The target is a protein from Enterobacteriaceae implicated in DNA repair function with RecA and MutS. Its binding site combines an exposed strand edge with a largely hydrophobic surface between strands and helices. The 75-residue minibinder pairs its first strand with that edge and lays its second helix across the surface.

Target sequence: MTDEIDSDANNTHELTAEVARALIARGWRLTTAESCTGGNLAAALCAQADTAAFYDTGVVTFSDEAKRNVLQVRAETLAVHSAVSEACVQEMSSGILALAGADIAIAVSGYAGPEGGEDGTPAGTVWFAWNFRGQTETKTDVLCRRL

Starting binder sequence: MFTLRFTLEDYARKVGASLDTPEERERTRRRMIPYIVLRALYVLAVLAYMRFGIEFPAEPPEEQREIEEAIRRNQ

Co-folded model of the target and the binder:
Amino acid sequence: MTDEIDSDANNTHELTAEVARALIARGWRLTTAESCTGGNLAAALCAQADTAAFYDTGVVTFSDEAKRNVLQVRAETLAVHSAVSEACVQEMSSGILALAGADIAIAVSGYAGPEGGEDGTPAGTVWFAWNFRGQTETKTDVLCRRL
Amino acid sequence: MFTLRFTLEDYARKVGASLDTPEERERTRRRMIPYIVLRALYVLAVLAYMRFGIEFPAEPPEEQREIEEAIRRNQ
Repeated sequence: MTDEIDSDANNTHELTAEVARALIARGWRLTTAESCTGGNLAAALCAQADTAAFYDTGVVTFSDEAKRNVLQVRAETLAVHSAVSEACVQEMSSGILALAGADIAIAVSGYAGPEGGEDGTPAGTVWFAWNFRGQTETKTDVLCRRL
Repeated sequence: MFTLRFTLEDYARKVGASLDTPEERERTRRRMIPYIVLRALYVLAVLAYMRFGIEFPAEPPEEQREIEEAIRRNQ
């Protein structure tokens, strides 16, 4: 069990270096919006020696108000679906993509704490969104070609 | 745009952890944060590969298969 934590950290560093090289080679810029990860995604990206070549903006929007103000998440989305929802993380990804002027956004929203969400969402639920600016292909078509 | 949901139960099943006590749940939750980061970056790598043909090294086959199946479920 302890080895799994160390292995995850090592795997993350290696994977991040490979992601960085691929993005730099293509001239693509990455941006991130975090909640429950508290900046750990940005930290992994910034641990790379050449971070500025592919990444310059990441935000942590820990509160609903921050999500509204920084990322333009709609008040209705937060009221109806909560911060830990597909709708919220989709809007976070769109908001950070627009704010940073990047090509790719990752957004992460969830409840990492012991108590869960006020709306009954179980503790430990995490939503992710990956948003490529200008993507029009369906995921199904791409997946079918690989399989 | 691609989205994915991941839970403490999903992570516990993956690593063989028990969630029977509050102490076990809290320990597992803390371990999950680095994995959330890893998963965010790995799925980015997979999506970039599928979208643009960029070569990325594969994660262990089980994790790659799980991620690819999750992508298919969200089609």

All structures and binding outcomes here are computed predictions, not measurements. Each mutant is compared with the parent, meaning the best design up to that point.

Q: Should I expect M1L to leave binding to the target intact, or change it?

A: Expect a change for the worse, so the edit is dropped. Leucine at the binder's N-terminus touches target Gln90 and Asn131, just as methionine does. Next door, however, binder Phe2 stops packing against target Trp130, which suggests that the branched side chain disturbs how the strand begins.

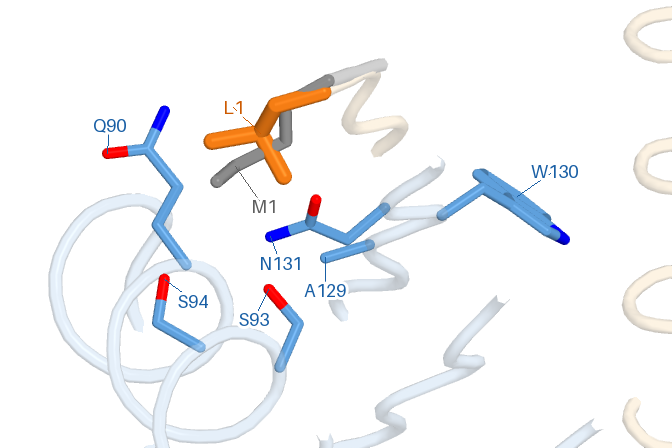
M1L near target Gln90 and Asn131, with the old side chain in gray, the new one in orange and target residues in blue. Here and below, any dashes link polar atoms that lie close in one sampled model; the text follows the consensus of the predictions, so the two can differ.

Q: Verdict on A40E/Q75S?

A: Predicted to be detrimental, and the parent stays. Binder Ala40, in the second helix, rests against target Leu41 and Phe128. Glutamate leaves Leu41 of the target and reaches its Ile106 and Val108, probably burying a charge among hydrophobic groups. At the binder's tail, serine gives up only faint contacts with target Thr138 and Lys139. A40E is the likelier cause, though the pair does not isolate it.

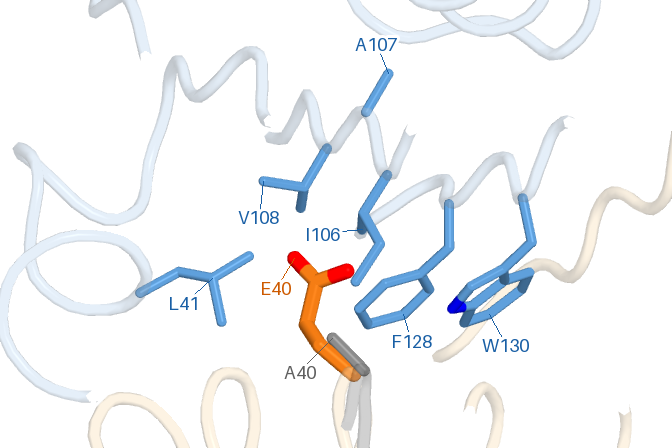
A40E among target Leu41, Ile106, Val108 and Phe128.

Q: Briefly: A48M and binding?

A: It improves predicted binding, and this mutant becomes the parent. Binder Ala48, further along the second helix, only grazes target Phe132, whereas methionine reaches target Leu23 and Trp28. Its long, flexible, nonpolar side chain appears to fill space that alanine leaves empty.

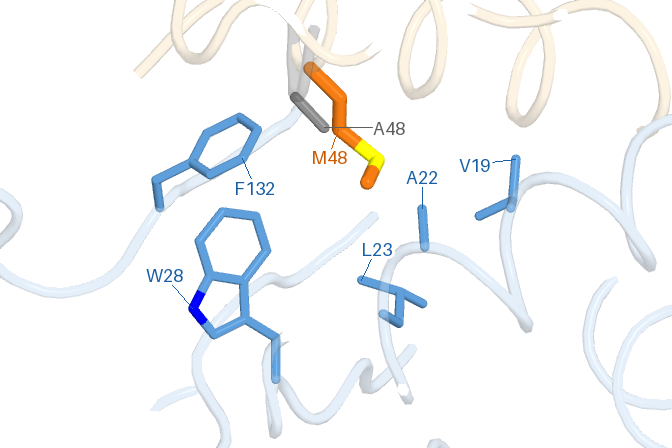
A48M with target Leu23, Trp28 and Phe132.

Q: Give me a call on T3W: keep, cut, or indifferent?

A: Cut; modelled binding worsens. Thr3, on the binder's strand, hydrogen-bonds to target Glu86 and fits against target Gln90, Trp127 and Ala129. Tryptophan retains a hydrogen bond to the same partner, but the Ala129 contact goes and the binder shifts on the target. The large ring is probably hard to accommodate here.

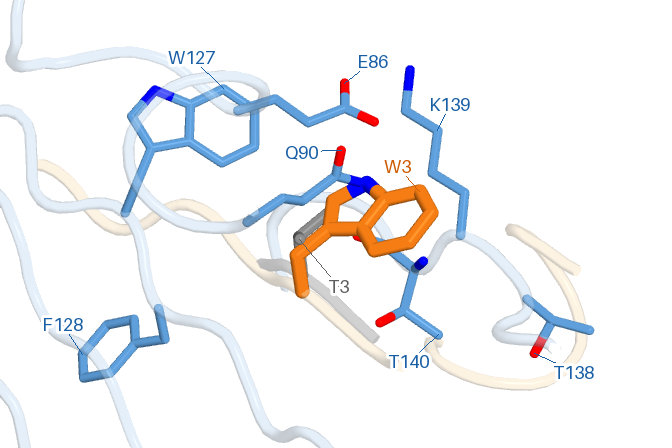
T3W beside target Glu86, Gln90 and Trp127.

Q: Should I expect P34R/Y49K to leave binding intact, or change it?

A: Expect it to stay about intact, and neither edit is carried forward. In the second helix, binder Pro34 brushes target Asp8 and Thr12, while binder Tyr49 lies against target Arg146. Neither replacement holds a lasting contact with the target, so the original contacts seem to contribute little.

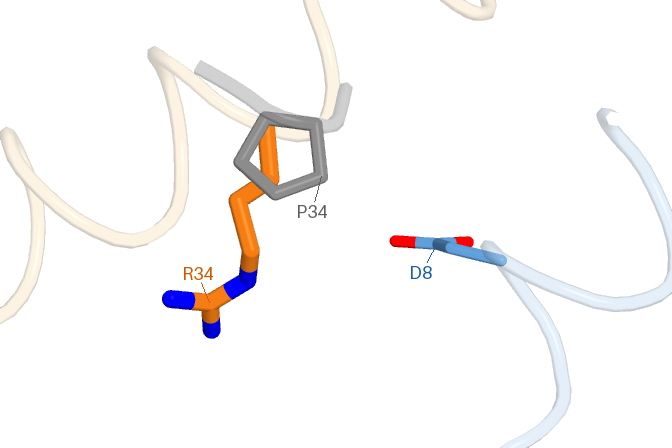
P34R near target Asp8.

Q: Verdict on R29E?

A: Neutral in the prediction, so the parent is unchanged. In this parent, binder Arg29 of the second helix touches and hydrogen-bonds to target Tyr111. Glutamate keeps that partner through a backbone hydrogen bond, and binder Met32 and Ile36 also come into contact with it. Tolerance of a charge reversal suggests that this position does not need a positive charge.

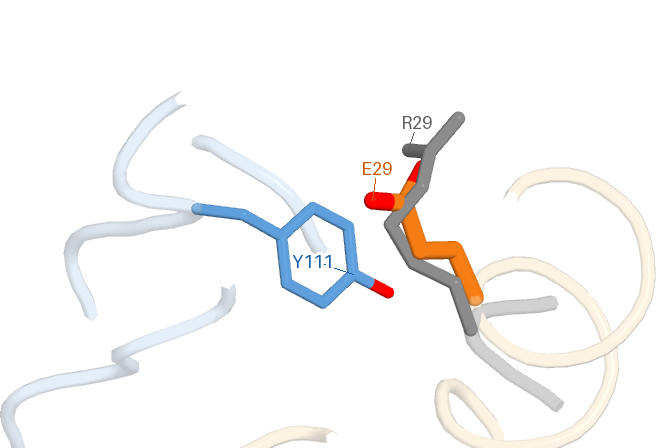
R29E next to target Tyr111.

Q: Briefly: L4F/A40Y and binding?

A: The pair greatly impairs predicted binding and is dropped. On the binder's strand, Phe4 keeps leucine's contact with target Trp130 and adds packing against target Phe128. Binder Tyr40 extends beyond alanine's reach to target Thr37, Ile106 and Val108, while binder Ile36 loses target Thr37 and Val126. Two new rings around target Phe128 may crowd the interface, but this mutant cannot separate their effects.

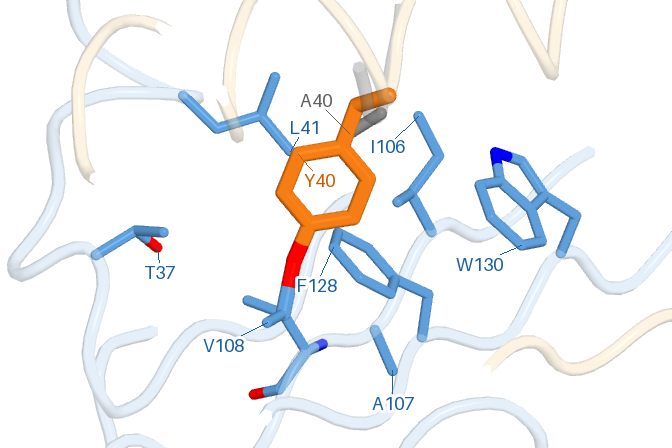
A40Y among target Thr37, Leu41, Ile106, Val108 and Phe128.

Q: Give me a call on Q75P: keep, cut, or indifferent?

A: Indifferent; computed binding is essentially flat, and the parent stays. Gln75, the binder's last residue, touches target Lys139 in this parent, and proline has no stable partner there. Chain ends are often mobile, which may be why the loss costs so little.

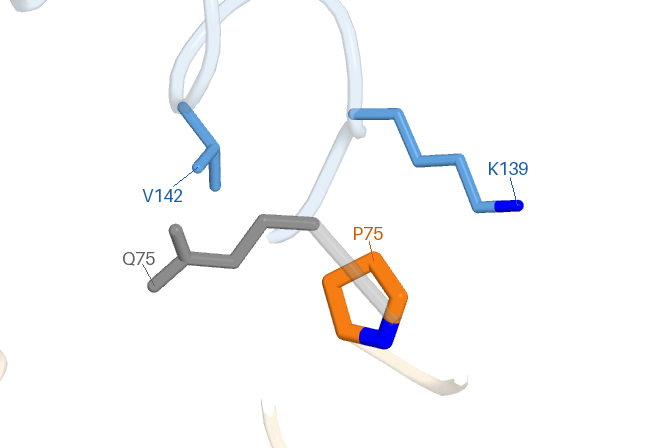
Q75P near target Lys139 and Val142.

Q: Should I expect F2L/R5K to leave binding intact, or change it?

A: Expect a change for the better; both strand edits pass into the new parent. In the old parent, binder Phe2 holds target Trp130 only through a backbone hydrogen bond, and leucine keeps that bond while adding packing. Binder Lys5 lies against target Thr125 and Trp127, as arginine does. Elsewhere, binder Val15 gains target Glu4 and binder Arg29 gains target Gly113. A closer fit by leucine is plausible, but the credit belongs to the pair.

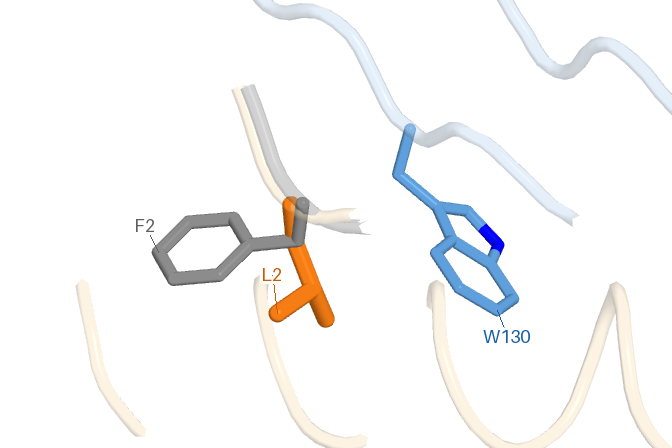
F2L beside target Trp130.

Q: Verdict on T3N?

A: Predicted to be strongly detrimental, so threonine stays. Asparagine at binder position 3 loses the hydrogen bond to target Glu86 and the contacts with target Gln90 and Ala129, leaving only target Trp127. Polarity alone is evidently insufficient. Threonine probably beats both asparagine and tryptophan by combining a hydroxyl with a compact, branched shape that suits a strand.

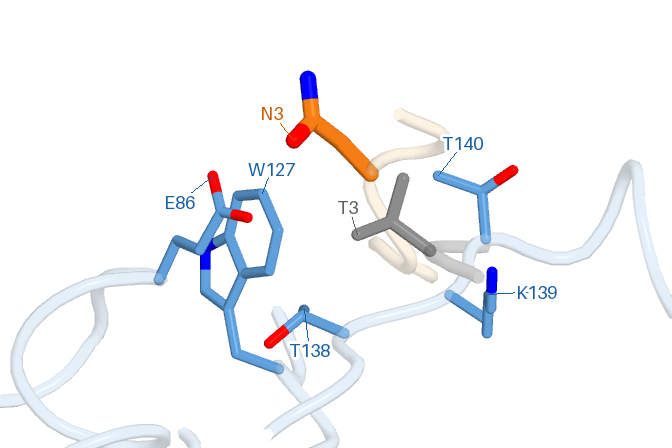
T3N near target Glu86 and Trp127, with the old binder laid onto the new pose.

Q: Briefly: L4F and binding?

A: It impairs modelled binding and is not kept. Binder Phe4 preserves leucine's backbone bond to target Phe128 and contact with target Trp130, and again adds packing on the former. Farther away, binder Val15 and Arg31 lose target Glu4 and Ile5, respectively, so the ring may alter how the binder sits. The larger penalty for L4F/A40Y hints that tyrosine adds harm of its own, although the parents differ.

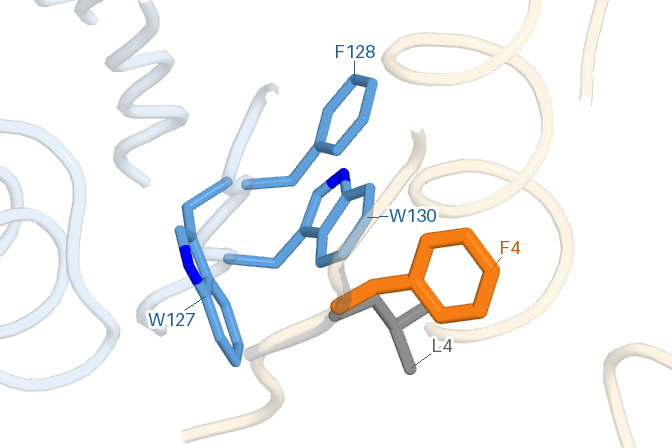
L4F with target Trp127, Phe128 and Trp130.

Q: Give me a call on A40I: keep, cut, or indifferent?

A: Cut; predicted binding worsens. Binder Ala40 packs only against target Phe128 in this parent, and isoleucine adds target Leu41, Ile106, Val108 and Trp130. Its neighbors gain some contacts but lose others: binder Ile36, Arg39 and Leu44 part from target Thr37, Phe128 and Ile106, respectively. Every mutant that enlarges position 40 fares worse, suggesting that alanine lets the helix sit close.

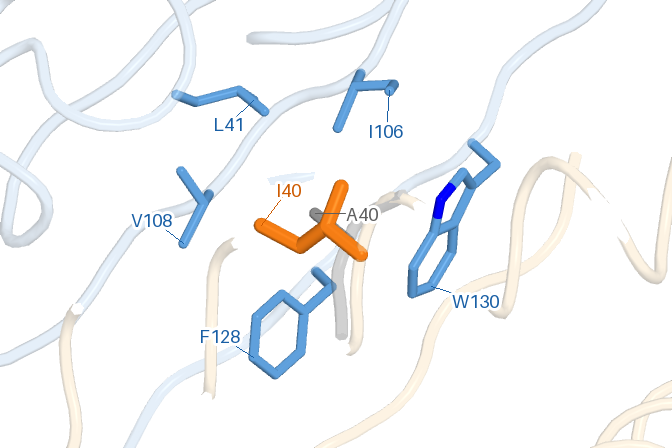
A40I among target Leu41, Ile106, Val108, Phe128 and Trp130.

Q: Should I expect A45G/F52H to leave binding intact, or change it?

A: Expect a change for the worse, and the parent stays. Binder Phe52 lies against target Trp28 and Phe132. Histidine keeps the first and makes a backbone hydrogen bond to target Arg26, but loses the second. Binder Ala45 skims target Leu15 and Val19, and glycine skims only the valine. Poorer aromatic packing, a helix loosened by glycine, or both could be responsible.

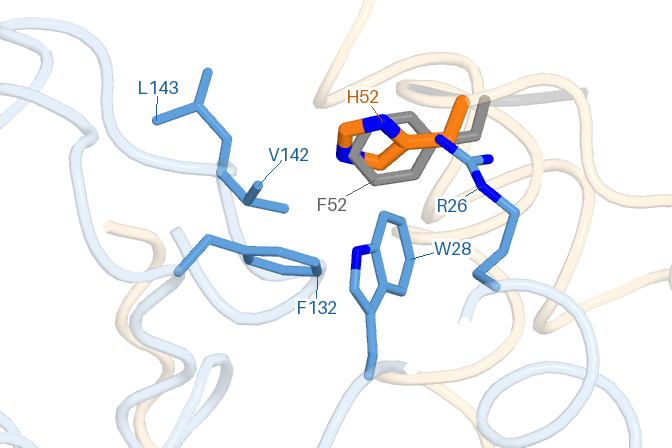
F52H beside target Arg26, Trp28 and Phe132.

Q: Verdict on M1F/L41K?

A: Highly detrimental in the prediction, and both edits are dropped. Binder Phe1 retains methionine's contacts with target Gln90 and Asn131. The binder's Leu41 nestles against the target's Leu15 and Leu41, and lysine trades the Leu15 contact for a hydrogen bond to target Thr16. That bond may not repay the cost of placing a charge in nonpolar surroundings, though neither edit is tested alone.

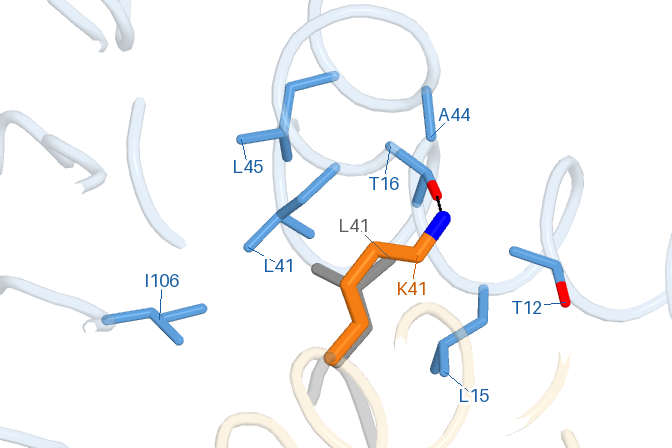
L41K among target Leu15, Thr16 and Leu41.

Q: Briefly: L38N/L44W and binding?

A: The pair severely impairs computed binding, so the parent stays. Binder Leu38 covers target Asp8, Asn11 and Thr12, whereas asparagine holds only the threonine, with a hydrogen bond. Binder Leu44 fits against target Leu30, Ile106 and Phe132; tryptophan loses the last and spreads to target Val19, Leu23, Ile104 and Trp130. Between the edits, binder Leu41 loses target Leu15. Lost coverage at one position and crowding at the other may both contribute.

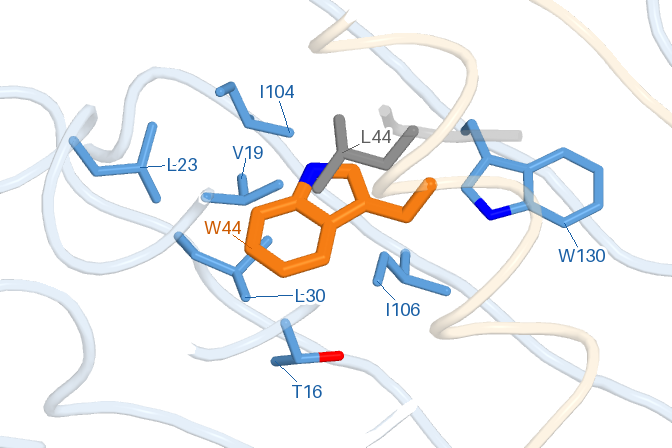
L44W among target Val19, Leu23, Leu30, Ile104, Ile106 and Trp130.

Q: Give me a call on R29P: keep, cut, or indifferent?

A: Cut; binding is predicted to worsen. Binder Arg29 now hydrogen-bonds to the backbone of target Ala112 and touches target Gly113. Proline contacts target Ala112, Ala123 and Gly124 without that bond, although binder Arg30 gains a backbone bond to target Ala112. Since glutamate is tolerated in an earlier parent, the likelier problem is proline's rigid backbone and missing amide hydrogen, rather than the lost charge.

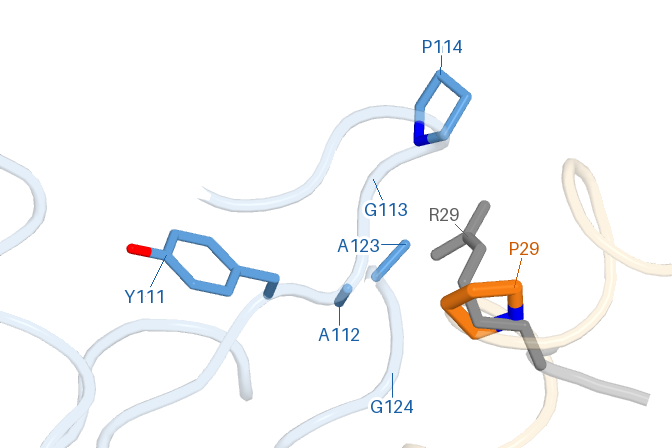
R29P near target Ala112, Gly113, Ala123 and Gly124.

Q: Should I expect M1L/Y11K to leave binding intact, or change it?

A: Expect a large change for the worse; neither edit is kept. Binder Tyr11, in the first helix, only brushes target Glu4 and Asp8, while lysine forms a salt bridge with that glutamate. But the binder shifts: its residue 1 leaves target Gln90 and Asn131, its Leu2 loses both backbone bond and packing with target Trp130, and its Thr3 loses the bond to target Glu86. M1L alone does less harm in the starting design, so Y11K may add to the disruption.

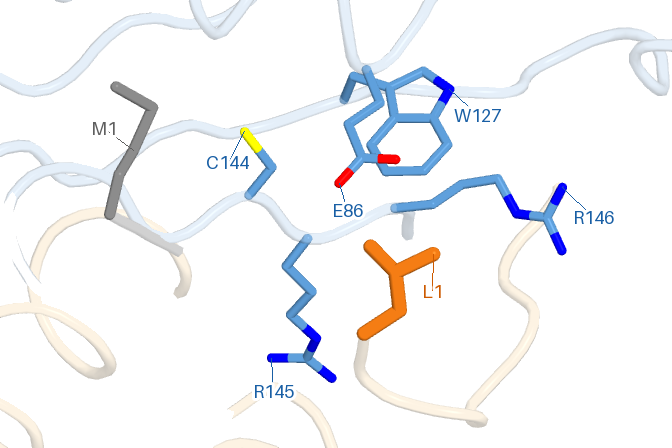
M1L near target Glu86, Cys144 and Arg145, with the old binder laid onto the new pose.

Q: Verdict on Y49K?

A: Predicted to be neutral, and the parent keeps tyrosine. Neither side chain at binder position 49 has a persistent target contact here. Together with the flat result for P34R/Y49K, this suggests that the position lies outside the working interface.

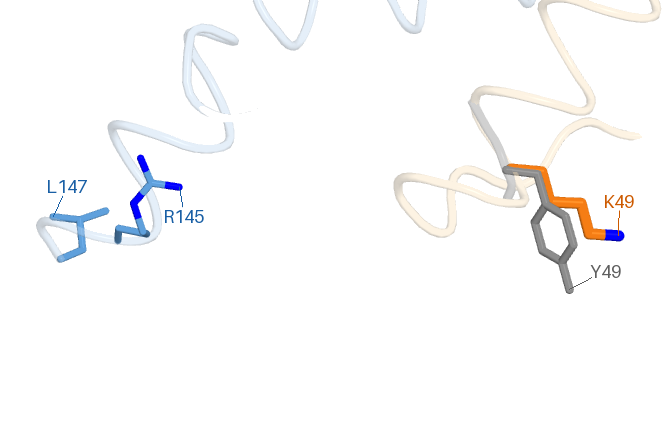
Y49K with target Arg145 and Leu147.

Q: Briefly: I33E and binding?

A: It improves predicted binding and is carried forward. Binder Ile33, in the second helix, makes only glancing contact with target Cys36 and Asn40, and glutamate only grazes target Ala112. Binder Arg31 also loses target Ile5. These contacts do not explain the gain, though a polar side chain may suit a position so loosely packed against the target.

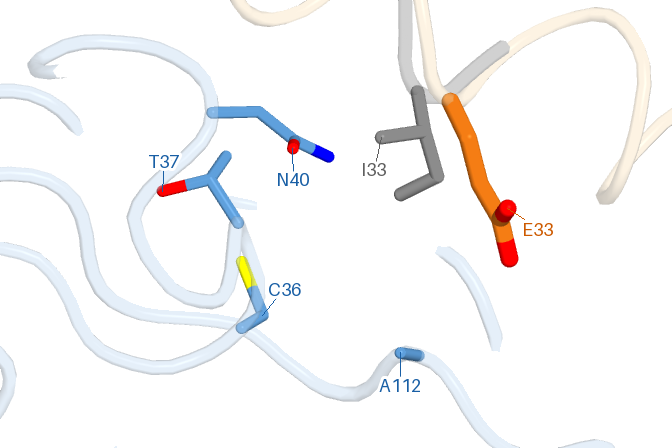
I33E near target Cys36, Asn40 and Ala112.

The best design overall carries F2L/R5K/I33E/A48M and is predicted to bind far better than the starting design.

Its sequence: MLTLKFTLEDYARKVGASLDTPEERERTRRRMEPYIVLRALYVLAVLMYMRFGIEFPAEPPEEQREIEEAIRRNQ

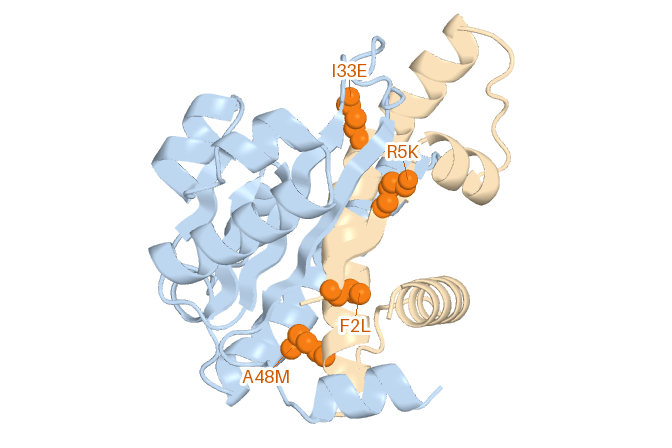
The whole final complex, with the target in pale blue, the binder in pale orange and side chains that differ from the start as orange spheres.

Q: What does this target want from a binder?

A: The predictions favor a well-seated strand, with binder residues 2, 4, 6 and the nearby 8 making backbone hydrogen bonds to target Trp130, Phe128, Val126 and Gly124. On the binder, they prefer methionine to leucine at position 1, threonine at 3 facing target Glu86, leucine to phenylalanine at 4, and Leu2 with Lys5 as a pair.

Along the binder's second helix, they favor nonpolar side chains sized to the available space: small alanine at 40, against target Phe128, and long methionine at 48, reaching target Leu23 and Trp28. Binder Leu38, Leu41, Leu44 and Phe52 also appear worth preserving, though that evidence comes from paired edits. Glutamate is preferred to isoleucine at binder position 33, while positions 34, 49 and 75 tolerate the replacements tried.

The predictions argue against extra bulk at binder positions 3, 4 and 40, asparagine at 3, proline at 29 and, probably, charges in the hydrophobic center. A new contact, even a salt bridge, tends not to help when it comes with the loss of strand pairing or central helix packing.